Student: The target is RaiA, a bacterial ribosome-associated translation inhibitor. The site is a helical face, and the binder is a nanobody.

Target sequence: MNIKLTARHFKARPDLQQFAADAVHSLRHVYDGILGADIVLEDETKMGVDKTAEISLFVNKDRLVAKERTDEFKKSIVGCVDKLERMLVKYKQKRHENRHHQKTEPQTGTIY

Starting nanobody: EVQLVESGGGLVQAGGSLRLSCVASGITGGLNFMAWYRQPPGNERDWVATIGSVSTSYADSVKGRFTVSRDNAKNTLYLQMNSLEPEDTATYYCWDLRRQIWGQGTLVTVSS

How are they arranged?

Tutor: All structures and binding effects here come from computation, not measurement. Numbering is sequential along each chain, with no antibody scheme. The nanobody's CDR1 and CDR2 loops meet target E85, while CDR3 reaches target F19 and A23. Each round makes nanobody replacements in the template, the best design so far.

Student: What happens with N32H, G52H and Q100L?

Tutor: They are predicted to destabilize the complex greatly, leaving no reliable pose. In the template, CDR1's N32 hydrogen-bonds to target D82, CDR2's G52 grazes target E85, and CDR3's Q100 hydrogen-bonds to target F19's backbone. A leucine side chain cannot make that bond, though any of the replacements could be responsible.

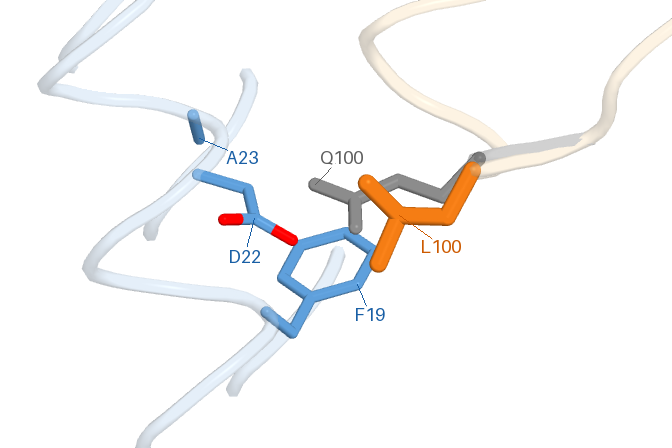
Q100L overlaid on the template pose near target F19, D22 and A23, with the old side chain gray, the new orange and the target blue. In every panel, a dashed line is a polar contact in that particular model; the text counts only contacts that most of the models share.

Student: And F33H, S57T and R98E?

Tutor: The variant performs about the same in silico, so the template stays. The pose shifts. In CDR1, F33 lies against target S26, V30, V81 and E85, whereas histidine touches D82 and hydrogen-bonds to E85. CDR2's position 57 trades a bond to target H29's backbone for contact with V89, and CDR3's E98 meets target V78. Gains and losses may cancel.

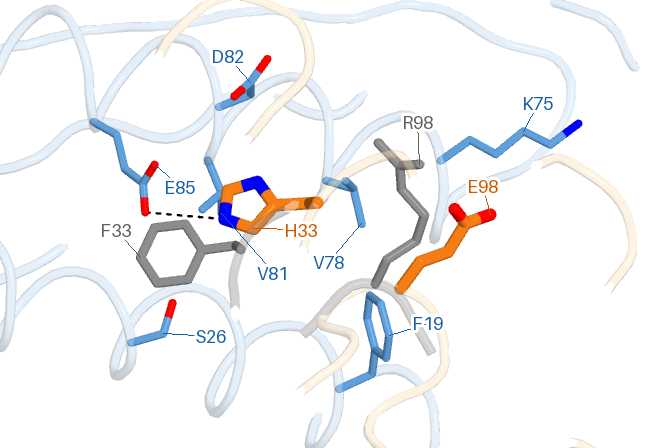
F33H and R98E near target V78, D82 and E85.

Student: What about T50S, S55G and L97A?

Tutor: This set underperforms badly in silico, with no dependable placement. In CDR2, T50 only brushes target H29, but S55 hydrogen-bonds to target E85. CDR3's L97 covers target A23. All three side chains shrink, possibly leaving gaps.

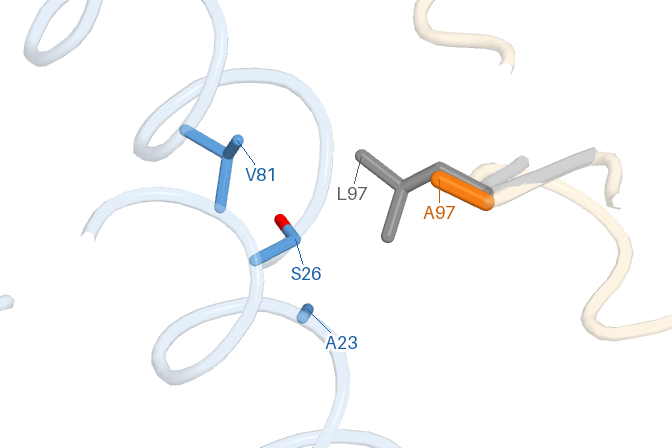
L97A overlaid on the template pose near target A23, S26 and V81.

Student: Suppose we combine S55G, S57T and Q100K?

Tutor: A large destabilization is predicted, and the pose is uncertain. These positions all supply hydrogen bonds in the template, to target E85, H29 and F19 respectively. Lysine also brings a positive charge, which may not suit the area around F19.

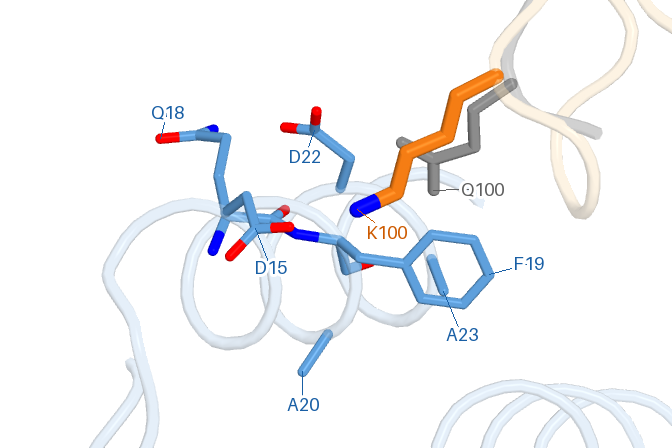
Q100K overlaid on the template pose near target F19 and D22.

Student: How about S55G, T56R and Q100D?

Tutor: They are predicted to stabilize the complex, and become part of the template. D100 stays against target F19 and forms a salt bridge with target K74, which may explain why lysine fared poorly. G55 gives up the bonds to target E85; it and its CDR2 neighbor R56 merely skim target H29.

The pose shifts: framework Y37 gains a hydrogen bond to target D22, while N32 loses its bond to target D82. The salt bridge is a plausible cause of the gain, but it isn't tested alone.

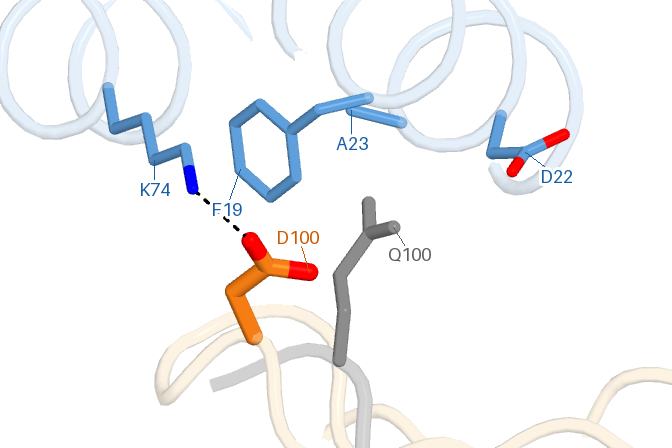
Q100D near target F19 and K74.

Student: What do G52Y, Y58W and R98K do?

Tutor: In silico they underperform severely, without a credible pose. R98 now forms a salt bridge with target D82, and lysine keeps that charge. CDR2's Y58 has no steady target contact. Tyrosine may be too bulky for position 52, beside target H29.

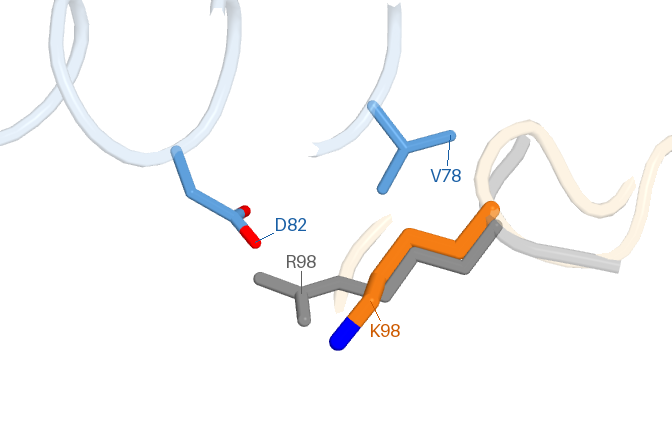
R98K overlaid on the template pose near target V78 and D82.

Student: And G52T, R98N and D100F?

Tutor: The complex is predicted to be much less stable, and its arrangement is unresolved. Neutral side chains cannot keep the salt bridges to target D82 and K74, and threonine adds a branch where glycine has none.

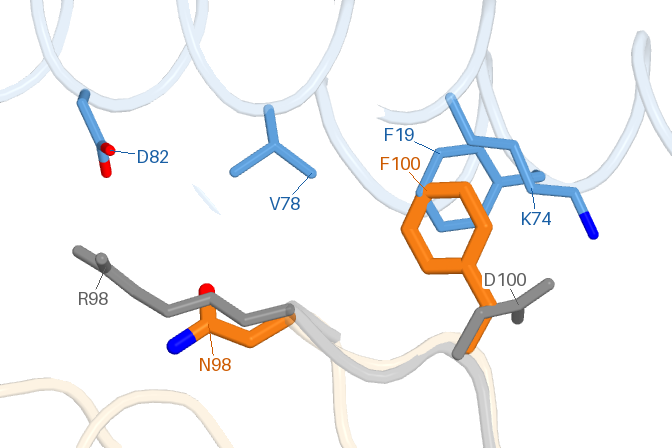
D100F and R98N overlaid on the template pose near target K74 and D82.

Student: Next, G55K, L97I and D100A?

Tutor: These underperform by a wide margin in silico, with no trustworthy pose. Alanine removes the charge paired with target K74. Isoleucine branches closer to the backbone than leucine and may fit target A23 less well, while lysine adds bulk near target H29.

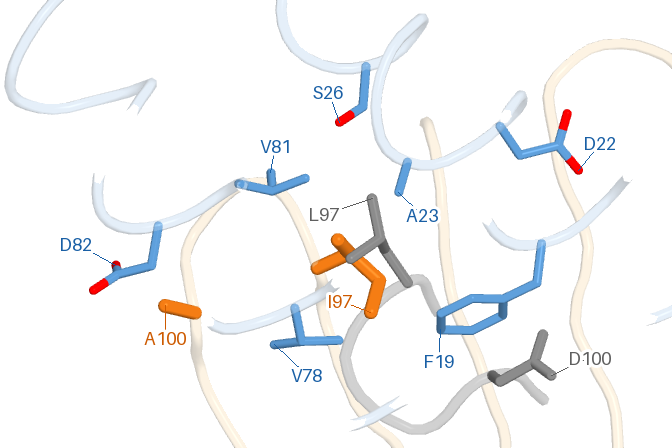
L97I and D100A near target F19 and A23.

Student: What about F33W, G52L and G55M?

Tutor: Strong destabilization is predicted, and no placement is convincing. F33 sits against target H29 and V81, and both glycines lie near H29. Every replacement is larger, so crowding is a reasonable guess.

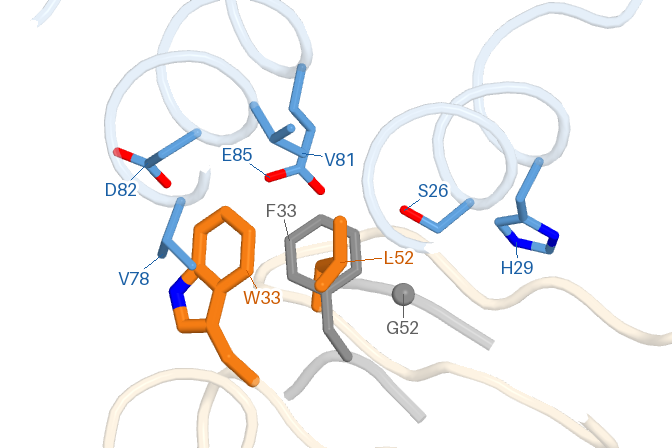
F33W and G52L near target H29, V81 and E85.

Student: How do T50V, Y58S and R98G fare?

Tutor: They heavily underperform in silico, leaving the pose in doubt. T50 now touches target S26, and valine keeps its shape but lacks its hydroxyl. Glycine at 98 removes the side chain that meets target V78 and D82. Contacts say little about Y58S.

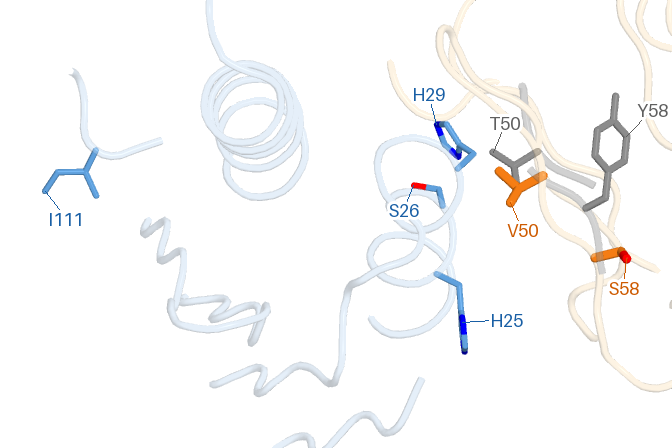
T50V and Y58S near target H25, S26 and H29.

Student: And V54T, R56T and S57T, all in CDR2?

Tutor: The prediction is a far less stable complex with no clear pose. V54 nestles against target V30 and V89, a nonpolar patch that may disfavor threonine's hydroxyl. R56 has little contact to lose, and S57 now rests against target R28.

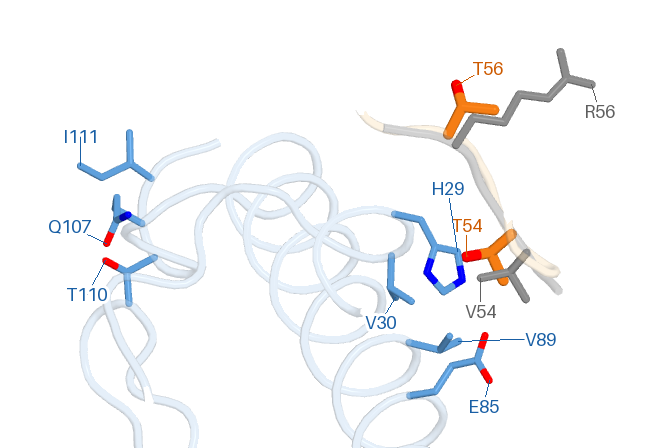
V54T and R56T near target H29, V30 and V89.

Student: What if V54T and S57T come with L97I?

Tutor: That combination also underperforms sharply in silico and lacks a reliable pose. R56 is retained, so its loss isn't needed for such a drop. The shared threonines are suspects, as is the altered shape over target A23.

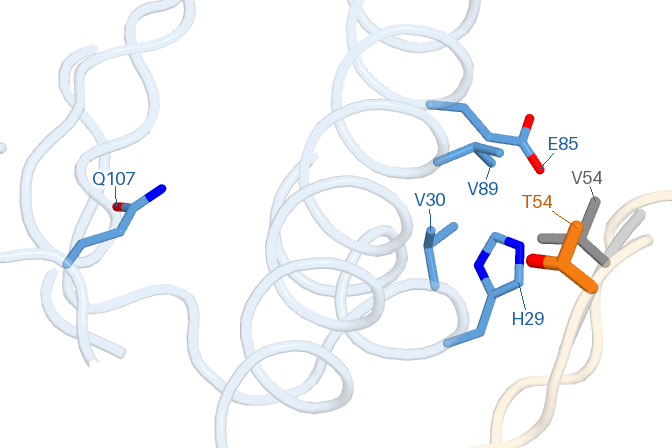
V54T near target V30 and V89.

Student: Then V54T, G55L and D100E?

Tutor: They are predicted to destabilize the complex markedly, with placement unsettled. Glutamate keeps the charge, but its extra length may misalign it with target K74. The polar threonine at 54 and the bulky leucine near target H29 are equally possible causes.

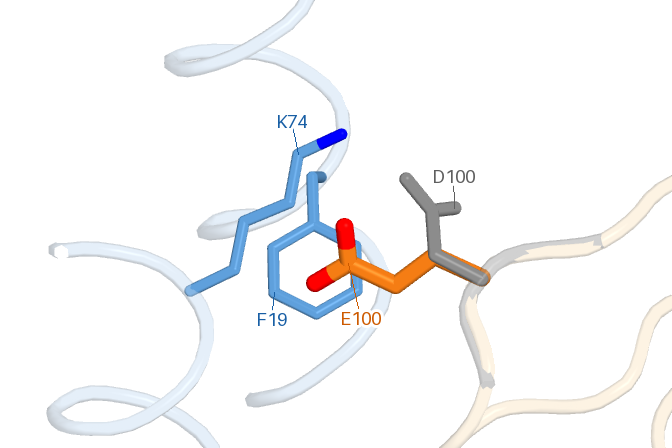
D100E overlaid on the template pose near target F19 and K74.

Student: What about F33M, R56K and R98K?

Tutor: This variant outperforms the template in silico and replaces it. M33 keeps the contacts with target H29 and V81 and adds S26, perhaps because a flexible chain follows the surface better than a ring. K56 still just skims target H29, and K98 retains target V78 and the salt bridge to D82. The credit can't be divided, but lysine at 98 is evidently tolerated.

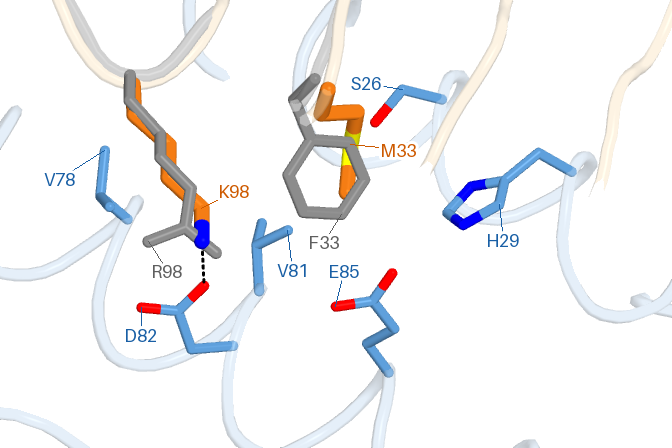
F33M and R98K near target S26, H29, V81 and D82.

Student: And G52R, G55T and L97F?

Tutor: Substantial destabilization is predicted, with no dependable pose. Both glycines near target H29 acquire side chains, and a rigid ring replaces the leucine on target A23. Any of these might overfill the space.

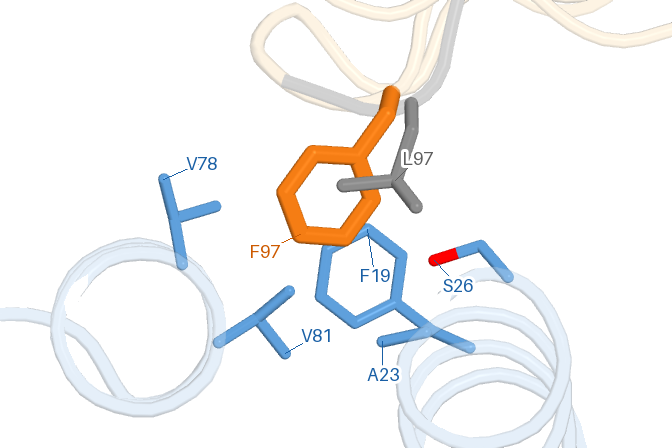
L97F near target F19, A23 and V78.

Student: What happens with G55S, K56T and K98R?

Tutor: They fall far below the template in silico, and the pose is unreliable. All restore starting residues, and arginine can pair with target D82, so the contacts don't explain this well. Perhaps the shifted pose depends on glycine at 55 or a positive side chain at 56.

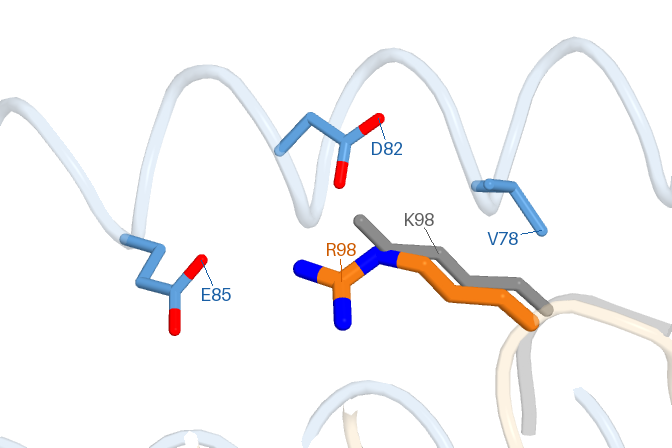
K98R overlaid on the template pose near target V78 and D82.

Student: How about K56H, L97Y and D100F?

Tutor: These are predicted to destabilize the complex severely, giving no credible arrangement. Phenylalanine could lie against target F19 but cannot form the salt bridge to K74. Tyrosine may crowd target A23, and histidine largely removes the charge at 56.

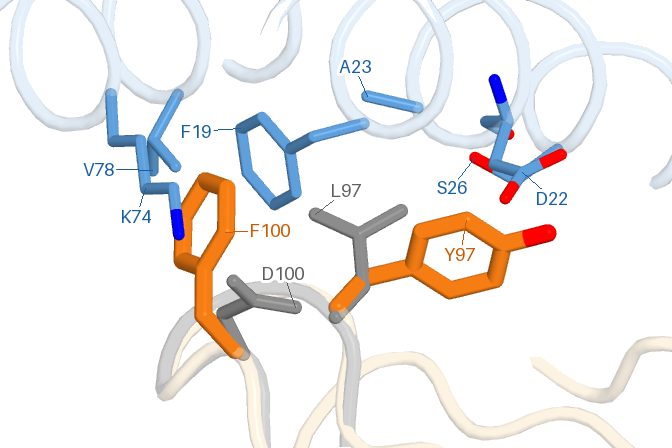
D100F and L97Y overlaid on the template pose near target F19, A23 and K74.

Student: And G52Q, V54T and D100Y?

Tutor: The variant greatly underperforms in silico, its pose undetermined. It enlarges position 52, puts a hydroxyl by target V30 and V89, and removes the charge facing target K74. Each kind of change has accompanied earlier drops.

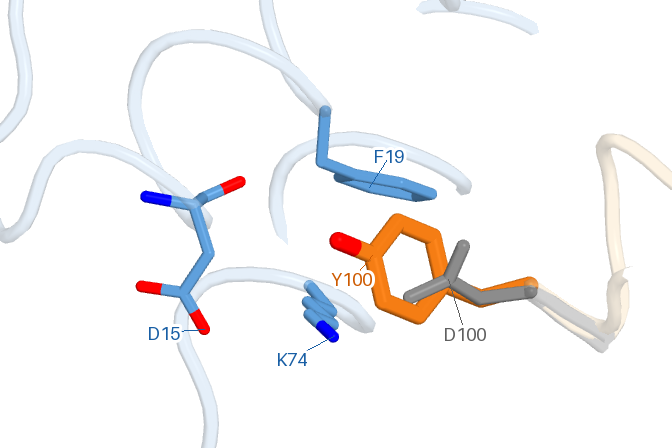
D100Y overlaid on the template pose near target F19 and K74.

Student: Which design is best overall?

Tutor: The current template, carrying F33M, S55G, T56K, R98K and Q100D. It far outperforms the start in silico, though its predicted interface is only moderately confident.

Final nanobody: EVQLVESGGGLVQAGGSLRLSCVASGITGGLNMMAWYRQPPGNERDWVATIGSVGKSYADSVKGRFTVSRDNAKNTLYLQMNSLEPEDTATYYCWDLKRDIWGQGTLVTVSS

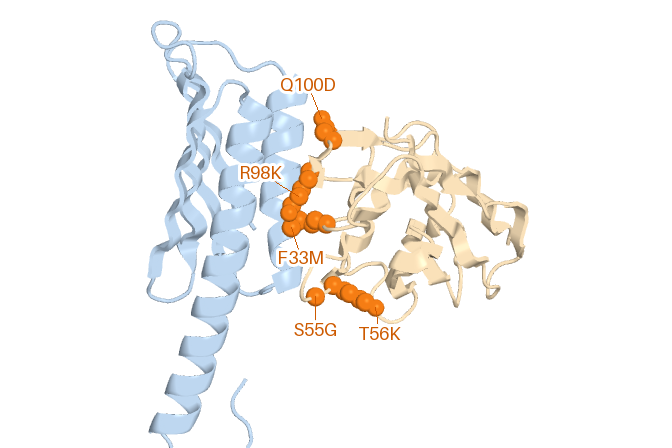
The final complex, with the target pale blue, the nanobody pale orange and side chains that differ from the start as orange spheres.

Student: So what does this target want from a binder?

Tutor: The predictions favor complementary charges in CDR3: aspartate at 100 for target K74, and lysine or arginine at 98 for target D82. They favor moderately sized nonpolar side chains, with M33 against target S26, H29 and V81, V54 against V30 and V89, and L97 on A23. In support, nanobody W95 meets target F19 and D22, Y37 hydrogen-bonds to target D22, and S53 to target E85.

In this pose, they favor keeping glycine at 52 and 55 and a positive residue at 56. They disfavor threonine at 54, reshaping L97, and neutral or longer side chains at 100. Since replacements always come in groups, these preferences remain inferences.